The target was the pyocin activator protein PrtN from Pseudomonadota.

Target sequence: MECTTLKTVFLLMAQYDARAVIPIEWVARDFFSHLTADNLVRKISAGAIALPLVRMEDSVRSAKGISLLDLAAYIDRRVEAARKECRQLTGQGGR

Starting nanobody, numbered sequentially along the chain: QVQLVQSGGGLVQAGGSLRLSCAASVRLSNIILIGWYRQAPGKQRELVADIYLQIYISYADSGKGRFTISRDNAKNTVYLQMNRLKPEDTAVYYCHAIPFLEEEPNAWGQGTQVTVSS

Folding the sequences together gives this model.
Amino acid sequence: MECTTLKTVFLLMAQYDARAVIPIEWVARDFFSHLTADNLVRKISAGAIALPLVRMEDSVRSAKGISLLDLAAYIDRRVEAARKECRQLTGQGGR
Amino acid sequence: QVQLVQSGGGLVQAGGSLRLSCAASVRLSNIILIGWYRQAPGKQRELVADIYLQIYISYADSGKGRFTISRDNAKNTVYLQMNRLKPEDTAVYYCHAIPFLEEEPNAWGQGTQVTVSS
């Protein structure tokens, strides 16, 4: 799907200077501001948010992040589900 | 969960202008897509304008050139400026948001009536 998927990846690449993996702290700050980075990691690990965690470095304290492409796919799934809900409402709304 | 509170609207003569406001209970960055729908009596609710990822703006053909969507991130508010209003623009206008957080439902504002007299 050229328009929607490419648009989302392009916008994220512009926001994150084309990083392949976005630090979890940035994802929390930018898109889940009700959550701390630790809370976001817990929700993802528990399966409450369907985003794969990625280790950013091989260190004693592993830093975590989200693949830019996986974040784009997450956004696209959210939008498609919401648009399907909207189509159902607009098909039924006012009748 | 995200709450959207609308203001603005009312009665205006054809050719007039109105500005609708929609204040969100969260930062606009926490919202994937936010915008405006409208529903005239007996018609389906239709998209008017929206903002995707705070950057990409789209307009439906019915208001293109006359309507402008904008945002104020400091106030977590989205606006719809409607110029050169026509009687055909008469409808209830709804703010709509798709939150980033999966567990939160999509949000709708309470609706505001716009009536354009001929």
């Amino acid at each position: 799907m050229e328009c929607t998927t490419l648009k989302t990846v392009f916008l994220l690449m512009a926001q994150y200077d084309a990083r392949a993996v976005i630090p979890i702290e940035w994802v929390a700050r930018d898109f889940f501001s009700h959550l701390t980075a630790d809370n976001l990691v817990r929700k993802i690990s528990a399966g409450a948010i369907a985003l794969p965690l990625v280790r950013m470095e091989d260190s004693v304290r592993s830093a975590k992040g989200i693949s830019l492409l996986d974040l784009a796919a997450y956004i696209d799934r959210r939008v498609e589900a919401a648009r399907k809900e909207c189509r159902q409402l607009t098909g039924q709304g006012g009748r | 969960q995200v709450q959207l509170v609308q203001s603005g609207g009312g009665l205006v003569q054809a050719g007039g202008s109105l500005r609708l406001s929609c204040a969100a209970s969260v930062r606009l960055s926490n919202i994937i897509l936010i915008g405006w729908y409208r529903q005239a009596p007996g018609k389906q609710r239709e998209l008017v304008a929206d903002i995707y990822l705070q950057i990409y703006i789209s307009y439906a053909d019915s208001g293109k050139g006359r309507f402008t969507i904008s945002r104020d991130n400091a106030k977590n508010t989205v606006y719809l400026q409607m110029n050169r209003l026509k009687p055909e623009d008469t409808a209830v206008y709804y703010c709509h948001a798709i939150p980033f957080l999966e567990e939160e439902p999509n949000a709708w504002g309470q609706g505001t009536q716009v009536t354009v007299s001929s």

All structures and binding changes came from computational prediction, not measurement.

The first mutant changed I to W at position 32 in CDR1 and I to F at position 98 in CDR3, and its predicted interaction lost strength against the starting design. Binder I32 had rested against target I75 and R78, and binder I98 against R78, V79 and A82 on the same helix. The mutant could not be placed reliably, perhaps because the aromatic rings crowded that helix.

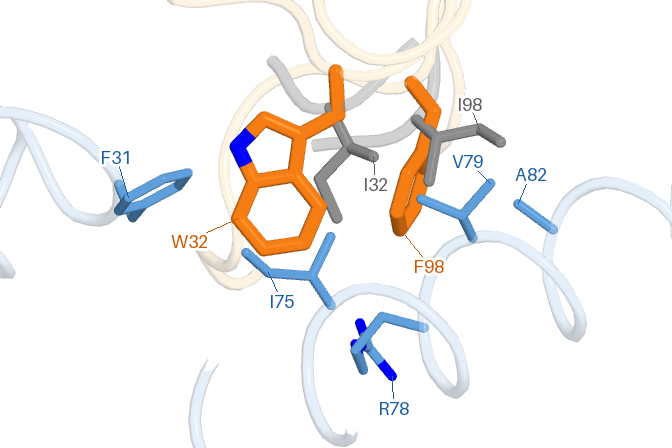
I to W at position 32 and I to F at position 98 near target I75, R78, V79 and A82, with old side chains gray, new ones orange and target residues blue. Each close-up shows one of several predicted models, with close polar atoms joined by dashes; the discussion ignores those that don't recur across predictions.

Carrying Y to F at position 52 in CDR2 and F to L at position 100 in CDR3, the binder formed a weaker predicted interaction than the starting design, still the incumbent. Binder Y52 had contacted target K7, L11 and I75 and hydrogen-bonded to T8. Binder F100 had lain against target F31, F32 and I75, with a backbone hydrogen bond to Y74. No dependable pose emerged, and the effects of the two substitutions could not be separated.

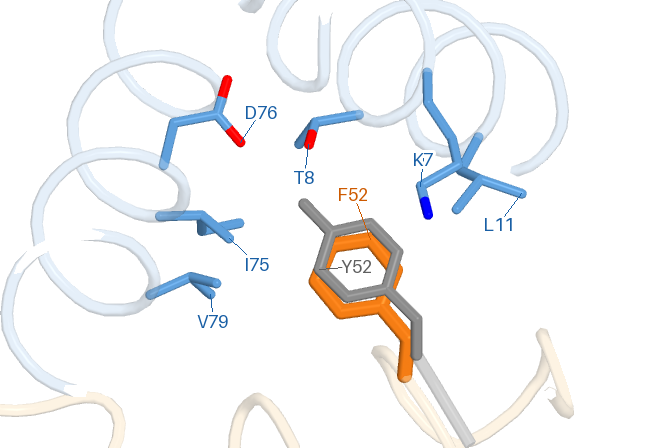
Y to F at position 52, near target K7, T8, L11 and I75.

Once Y to F at position 52 was paired with N to S at position 106 in CDR3, the binder was expected to grip the target much more tightly than the incumbent. Binder F52 traded the hydrogen bond to target T8 for packing and stayed against K7, L11 and I75, suggesting that this largely nonpolar patch did not need a hydroxyl. Binder S106 kept the hydrogen bond to target E85 but gave up contact with A82. Elsewhere, binder L101 gained a backbone hydrogen bond to target R78, and binder E103 lost its salt bridge to target K43. Neither substitution could be credited alone, and both were carried forward.

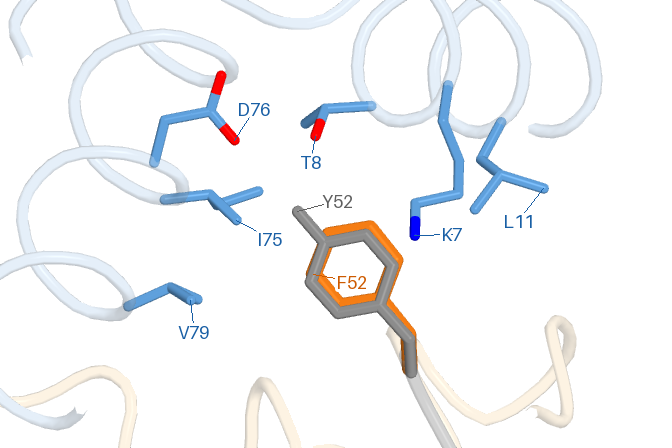
Y to F at position 52, with target K7, T8, L11, I75 and V79.

For the mutant with D to S at position 50 in CDR2, the modelled interface bound far worse than the incumbent's. Binder D50 had made no steady contact with the target, yet the mutant had no reliable pose. The contacts did not explain this result.

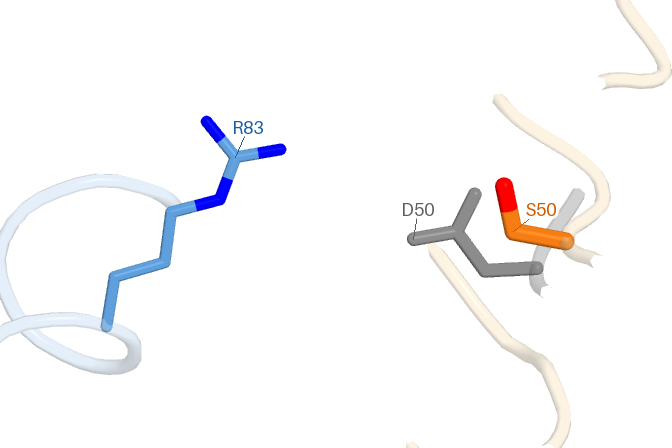
D to S at position 50, shown with target R83.

Changing L to V at position 53 in CDR2 and E to Q at position 102 in CDR3 was a large downgrade to predicted binding. Binder L53 had touched target L11 and I75. Binder E102 had hydrogen-bonded to the backbone of target A50 and lain against Y74 and R78, bonding to both through its own backbone. The mutant's placement was uncertain; either valine's shorter reach or the loss of the carboxylate could have been responsible.

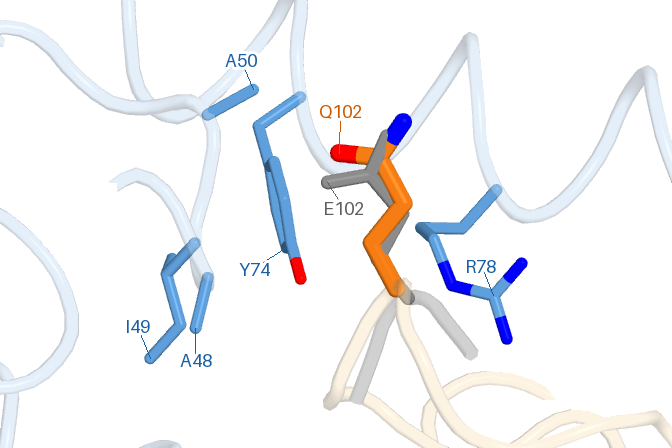
E to Q at position 102, near target I49, A50, Y74 and R78.

With F to L at position 100 alone, the predicted interaction lost a great deal of strength against the incumbent. No trustworthy pose was found. Leucine is hydrophobic but lacks a flat ring, so the site formed by target F31, F32 and I75 probably favored the shape of phenylalanine over nonpolar character alone.

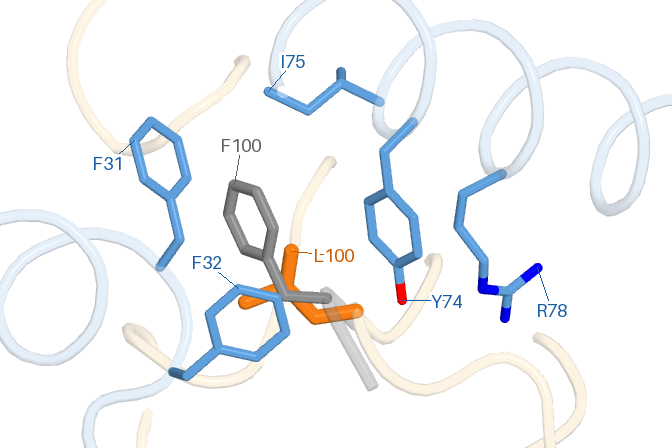
F to L at position 100, among target F31, F32, Y74 and I75.

Carrying E to R at position 102 and P to M at position 105, both in CDR3, the binder formed a weaker computed interaction than the incumbent. Binder R102 only grazed target A48, Y74 and R78, and the glutamate's hydrogen bonds were gone. A positive charge plausibly fitted poorly beside target R78. Binder M105 kept the proline's contact with target A81, lost that with E85 and added a backbone hydrogen bond to R78.

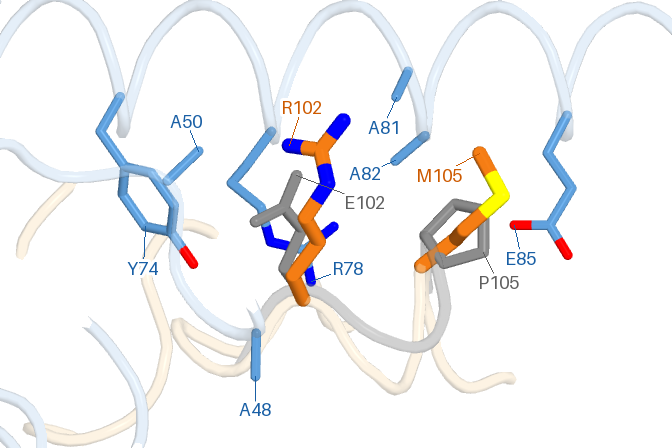
E to R at position 102 and P to M at position 105, near target A50, Y74, R78, A81 and E85.

Once I to F at position 98 was made by itself, the binder was expected to hold the target far more loosely than the incumbent. The mutant could not be positioned with confidence. Isoleucine had fitted against target R78, V79 and A82, and this helical surface apparently left too little room for a ring.

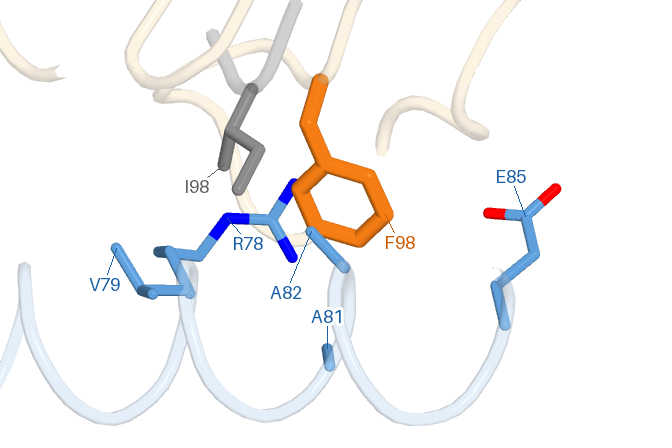
I to F at position 98, beside target R78, V79 and A82.

For the mutant with L to N at position 101 in CDR3, the modelled interface bound better. Binder L101 had touched target I49 and made a backbone hydrogen bond to R78. N101 instead lay against the target loop residues F32 and H34 and hydrogen-bonded to H34, which suggested that a small amide suited this partly polar site. Binder E102 picked up the contact with target I49, and binder E103 regained its salt bridge to target K43. This mutant became the incumbent.

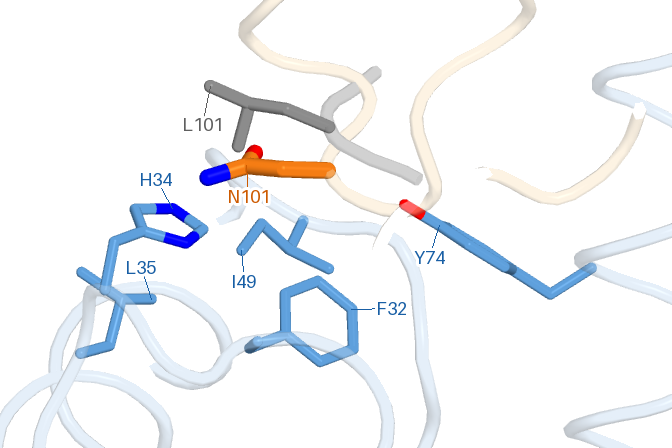
L to N at position 101, near target F32, H34 and I49.

Combining I to N at position 98 with N to R at position 101 amounted to a large downgrade in predicted binding, and no reliable pose resulted. The first substitution put a polar group where isoleucine had covered target V79 and A82. The second replaced the partner of target H34 with a long, charged side chain. Either could have disrupted the fit.

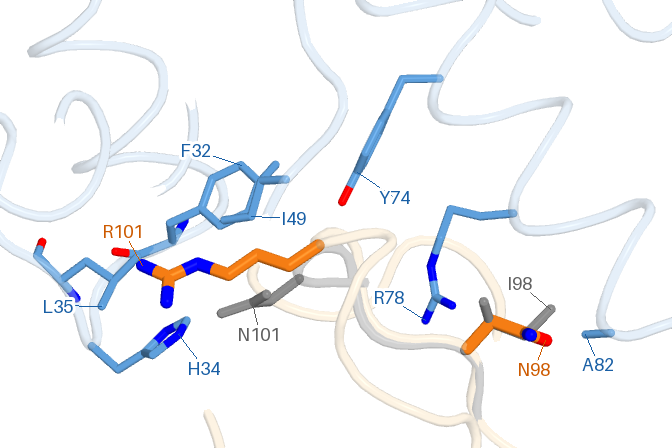
I to N at position 98 and N to R at position 101, laid onto the earlier design's pose near target F32, H34, R78 and A82.

With F to Q at position 52 and H to I at position 96 in CDR3, the predicted interaction fell far below the incumbent's in strength. Binder F52 had covered target K7, T8, L11 and I75, whereas binder H96 had only brushed target A82 and C86. The mutant's pose was unresolved. Losing the ring seemed the likelier cause, although the pairing left this open.

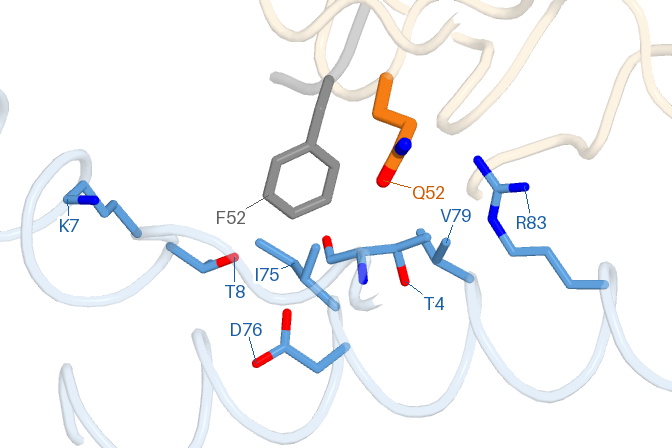
F to Q at position 52, near target K7, T8, I75 and V79.

Carrying Y to T at position 56 in CDR2 and E to F at position 104 in CDR3, the binder formed a stronger predicted interaction than the incumbent. Binder Y56 had rested on target K7, while T56 made only glancing contact with K7 and L11. Binder F104 kept the glutamate's backbone hydrogen bond to target R78 and added packing against H34. That ring contact may have helped, but neither substitution was tested alone. Both were carried forward.

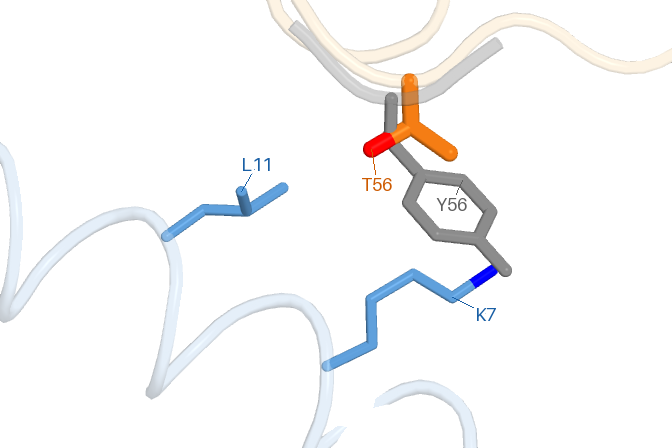
Y to T at position 56, beside target K7 and L11.

Once L to P at position 33 in CDR1 and I to F at position 55 in CDR2 were made, the expected grip was far looser than the incumbent's. Binder P33 sat against target V79, which the leucine had scarcely reached, but F55 lost the isoleucine's contact with target L11. Binder N30 also left target F31, and binder L53 left target I75. The losses in both loops suggested a shift in how they were seated.

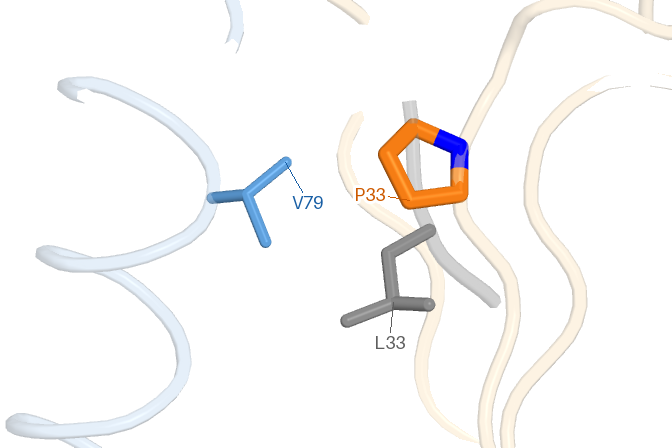
L to P at position 33, beside target V79.

For the mutant with F to L at both positions 52 and 100, the modelled interface bound far worse. Binder L52 abandoned target K7, T8, L11 and I75 and touched V79 instead. L100 kept the phenylalanine's partners and added contacts with target Y74 and R78, and binder E102 gained a hydrogen bond to Y74. However, binder I32, L53 and I98 lost their packing against target I75, L11 and R78, respectively. The new contacts apparently did not make up for a disturbed hydrophobic center.

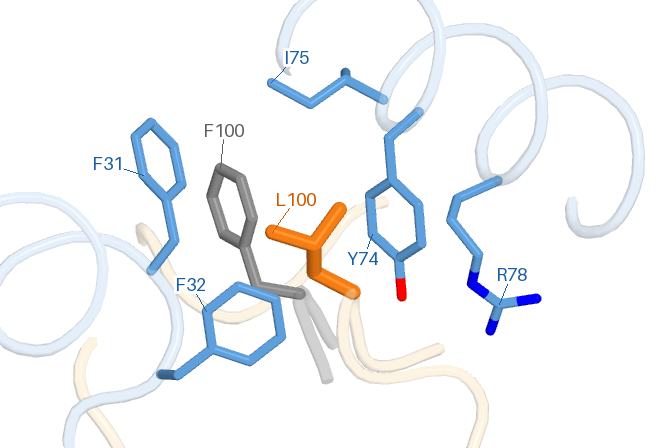
F to L at position 100, with target F31, F32, Y74, I75 and R78.

The single substitution of I to T at position 32 was a large downgrade to computed binding. Isoleucine had nestled against target I75 and R78, whereas threonine only skimmed I75 and V79. Binder F100 gained contacts with target L71 and Y74, but binder N30 lost target F31. The smaller, more polar side chain probably failed to fill the space.

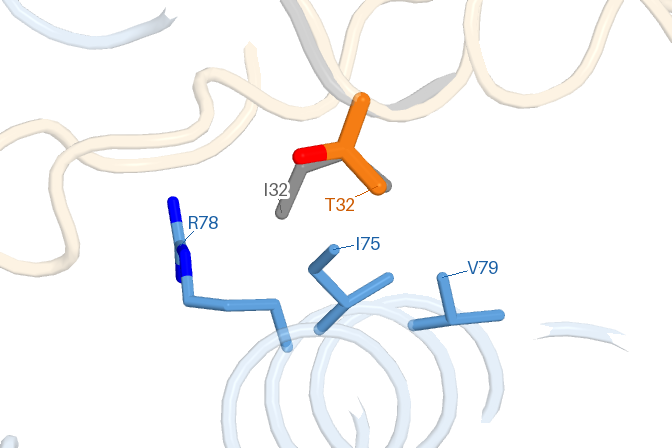
I to T at position 32, near target I75, R78 and V79.

With E to P at position 102, the predicted interaction lost much of its strength relative to the incumbent. Proline still touched target I49 and R78, but the hydrogen bonds to the A50 backbone and to Y74 disappeared, and binder E103 withdrew from target A48 and I49. Having neither a carboxylate nor a backbone NH, proline was presumably unable to anchor this part of the loop.

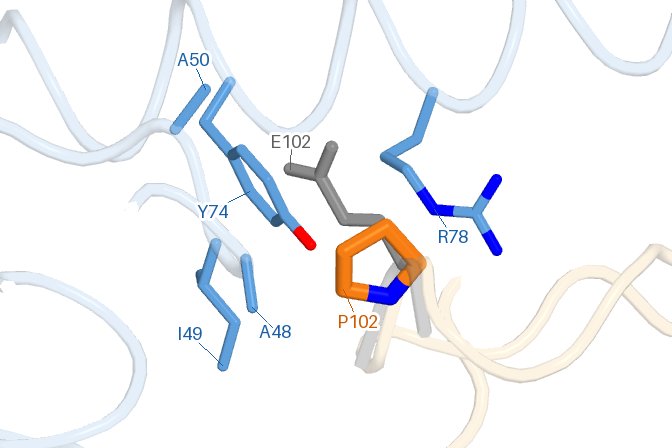
E to P at position 102, near target A48, I49, A50, Y74 and R78.

Carrying N to P at position 101, the binder formed a far weaker modelled interaction than the incumbent. Proline remained against target F32 and H34 but could not hydrogen-bond to H34. Binder F100 gained target L71 and Y74, while binder N30, Q44 and E102 lost target F31, T90 and I49, respectively. These scattered changes suggested that a stiffened loop added to the cost of the missing bond.

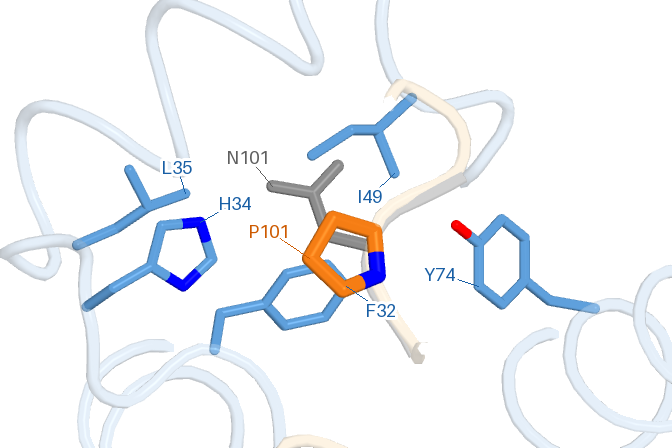
N to P at position 101, beside target F32 and H34.

Once I to L at position 32 and F to M at position 52 were made, the binder was expected to grip far more loosely than the incumbent. Both original side chains had met target I75, and the mutant had no dependable pose. Since both replacements were hydrophobic, shape appeared to matter at one or both positions.

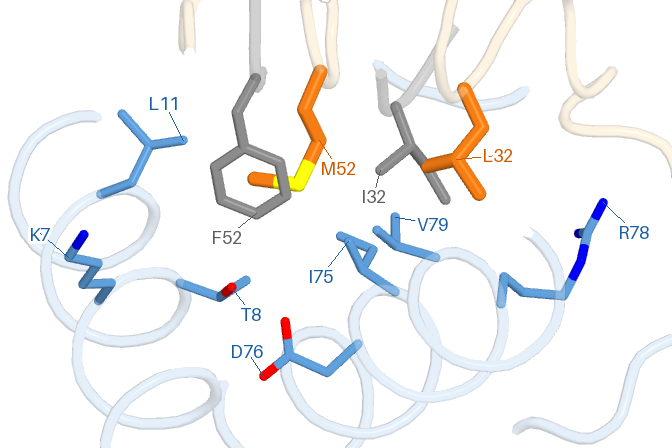
I to L at position 32 and F to M at position 52, near target K7, T8, L11, I75 and R78.

For the mutant with P to Y at position 99 and F to W at position 100, both in CDR3, the predicted interface bound far worse. Binder P99 had made a backbone hydrogen bond to target R78, and F100 had occupied the site at target F31, F32 and I75. The complex could not be modelled reliably, possibly because of the added bulk or the loss of proline's hold on the loop's shape.

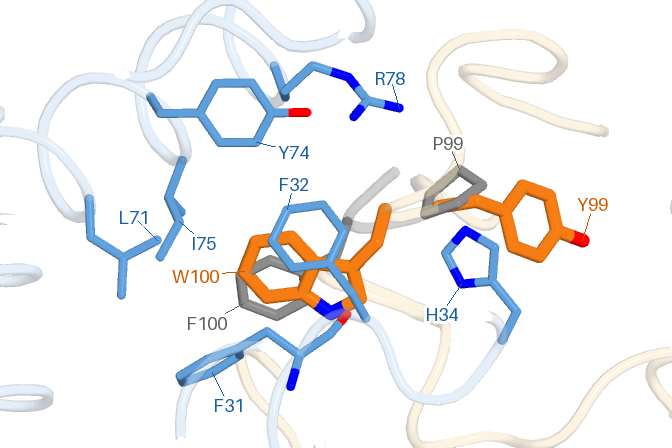
P to Y at position 99 and F to W at position 100, near target F31, F32, Y74, I75 and R78.

The best design overall carried Y to F at position 52, Y to T at position 56, L to N at position 101, E to F at position 104 and N to S at position 106. Its interface was modelled with confidence, and it was predicted to bind far better than the starting design.

Final sequence: QVQLVQSGGGLVQAGGSLRLSCAASVRLSNIILIGWYRQAPGKQRELVADIFLQITISYADSGKGRFTISRDNAKNTVYLQMNRLKPEDTAVYYCHAIPFNEEFPSAWGQGTQVTVSS

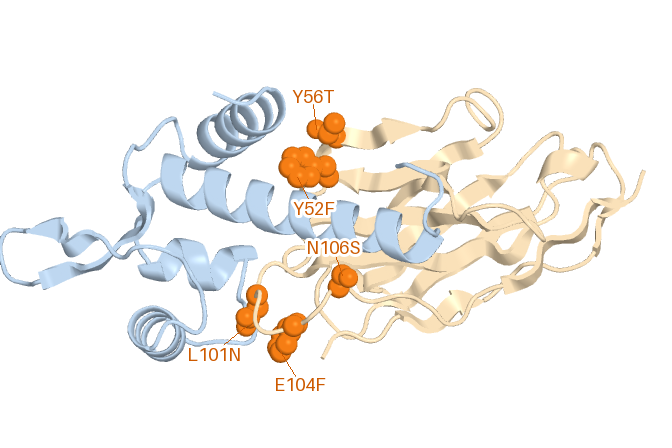
The final complex, with the target pale blue, the binder pale orange and the side chains that differ from the start as orange spheres.

The predictions favored a closely fitted hydrophobic center around target L11, F31, F32, I75 and V79. It was supplied by isoleucine at binder positions 32 and 98 and phenylalanine at 52 and 100, supported by L53 and I55. Around it, they favored a CDR3 that offered a small amide at 101 to target H34 and a glutamate at 102 to the A50 backbone, with backbone hydrogen bonds to target Y74 and R78. Binder E103 paired with target K43, and F104 lay against target H34, although neither contribution was isolated. Binder N30 hydrogen-bonded to target S33, while the framework residues Y37, Q44 and W108 covered target C86, L89 and T90.

The clearest substitutions to avoid, each predicted to be harmful alone, were threonine at binder position 32, serine at 50, phenylalanine at 98, leucine at 100 and proline at 101 or 102. Paired substitutions also argued, less directly, against giving up the ring at 52 or the negative charge at 102. Overall, the predictions favored preserving side-chain shape at the center and adjusting contacts along the target's H34 loop.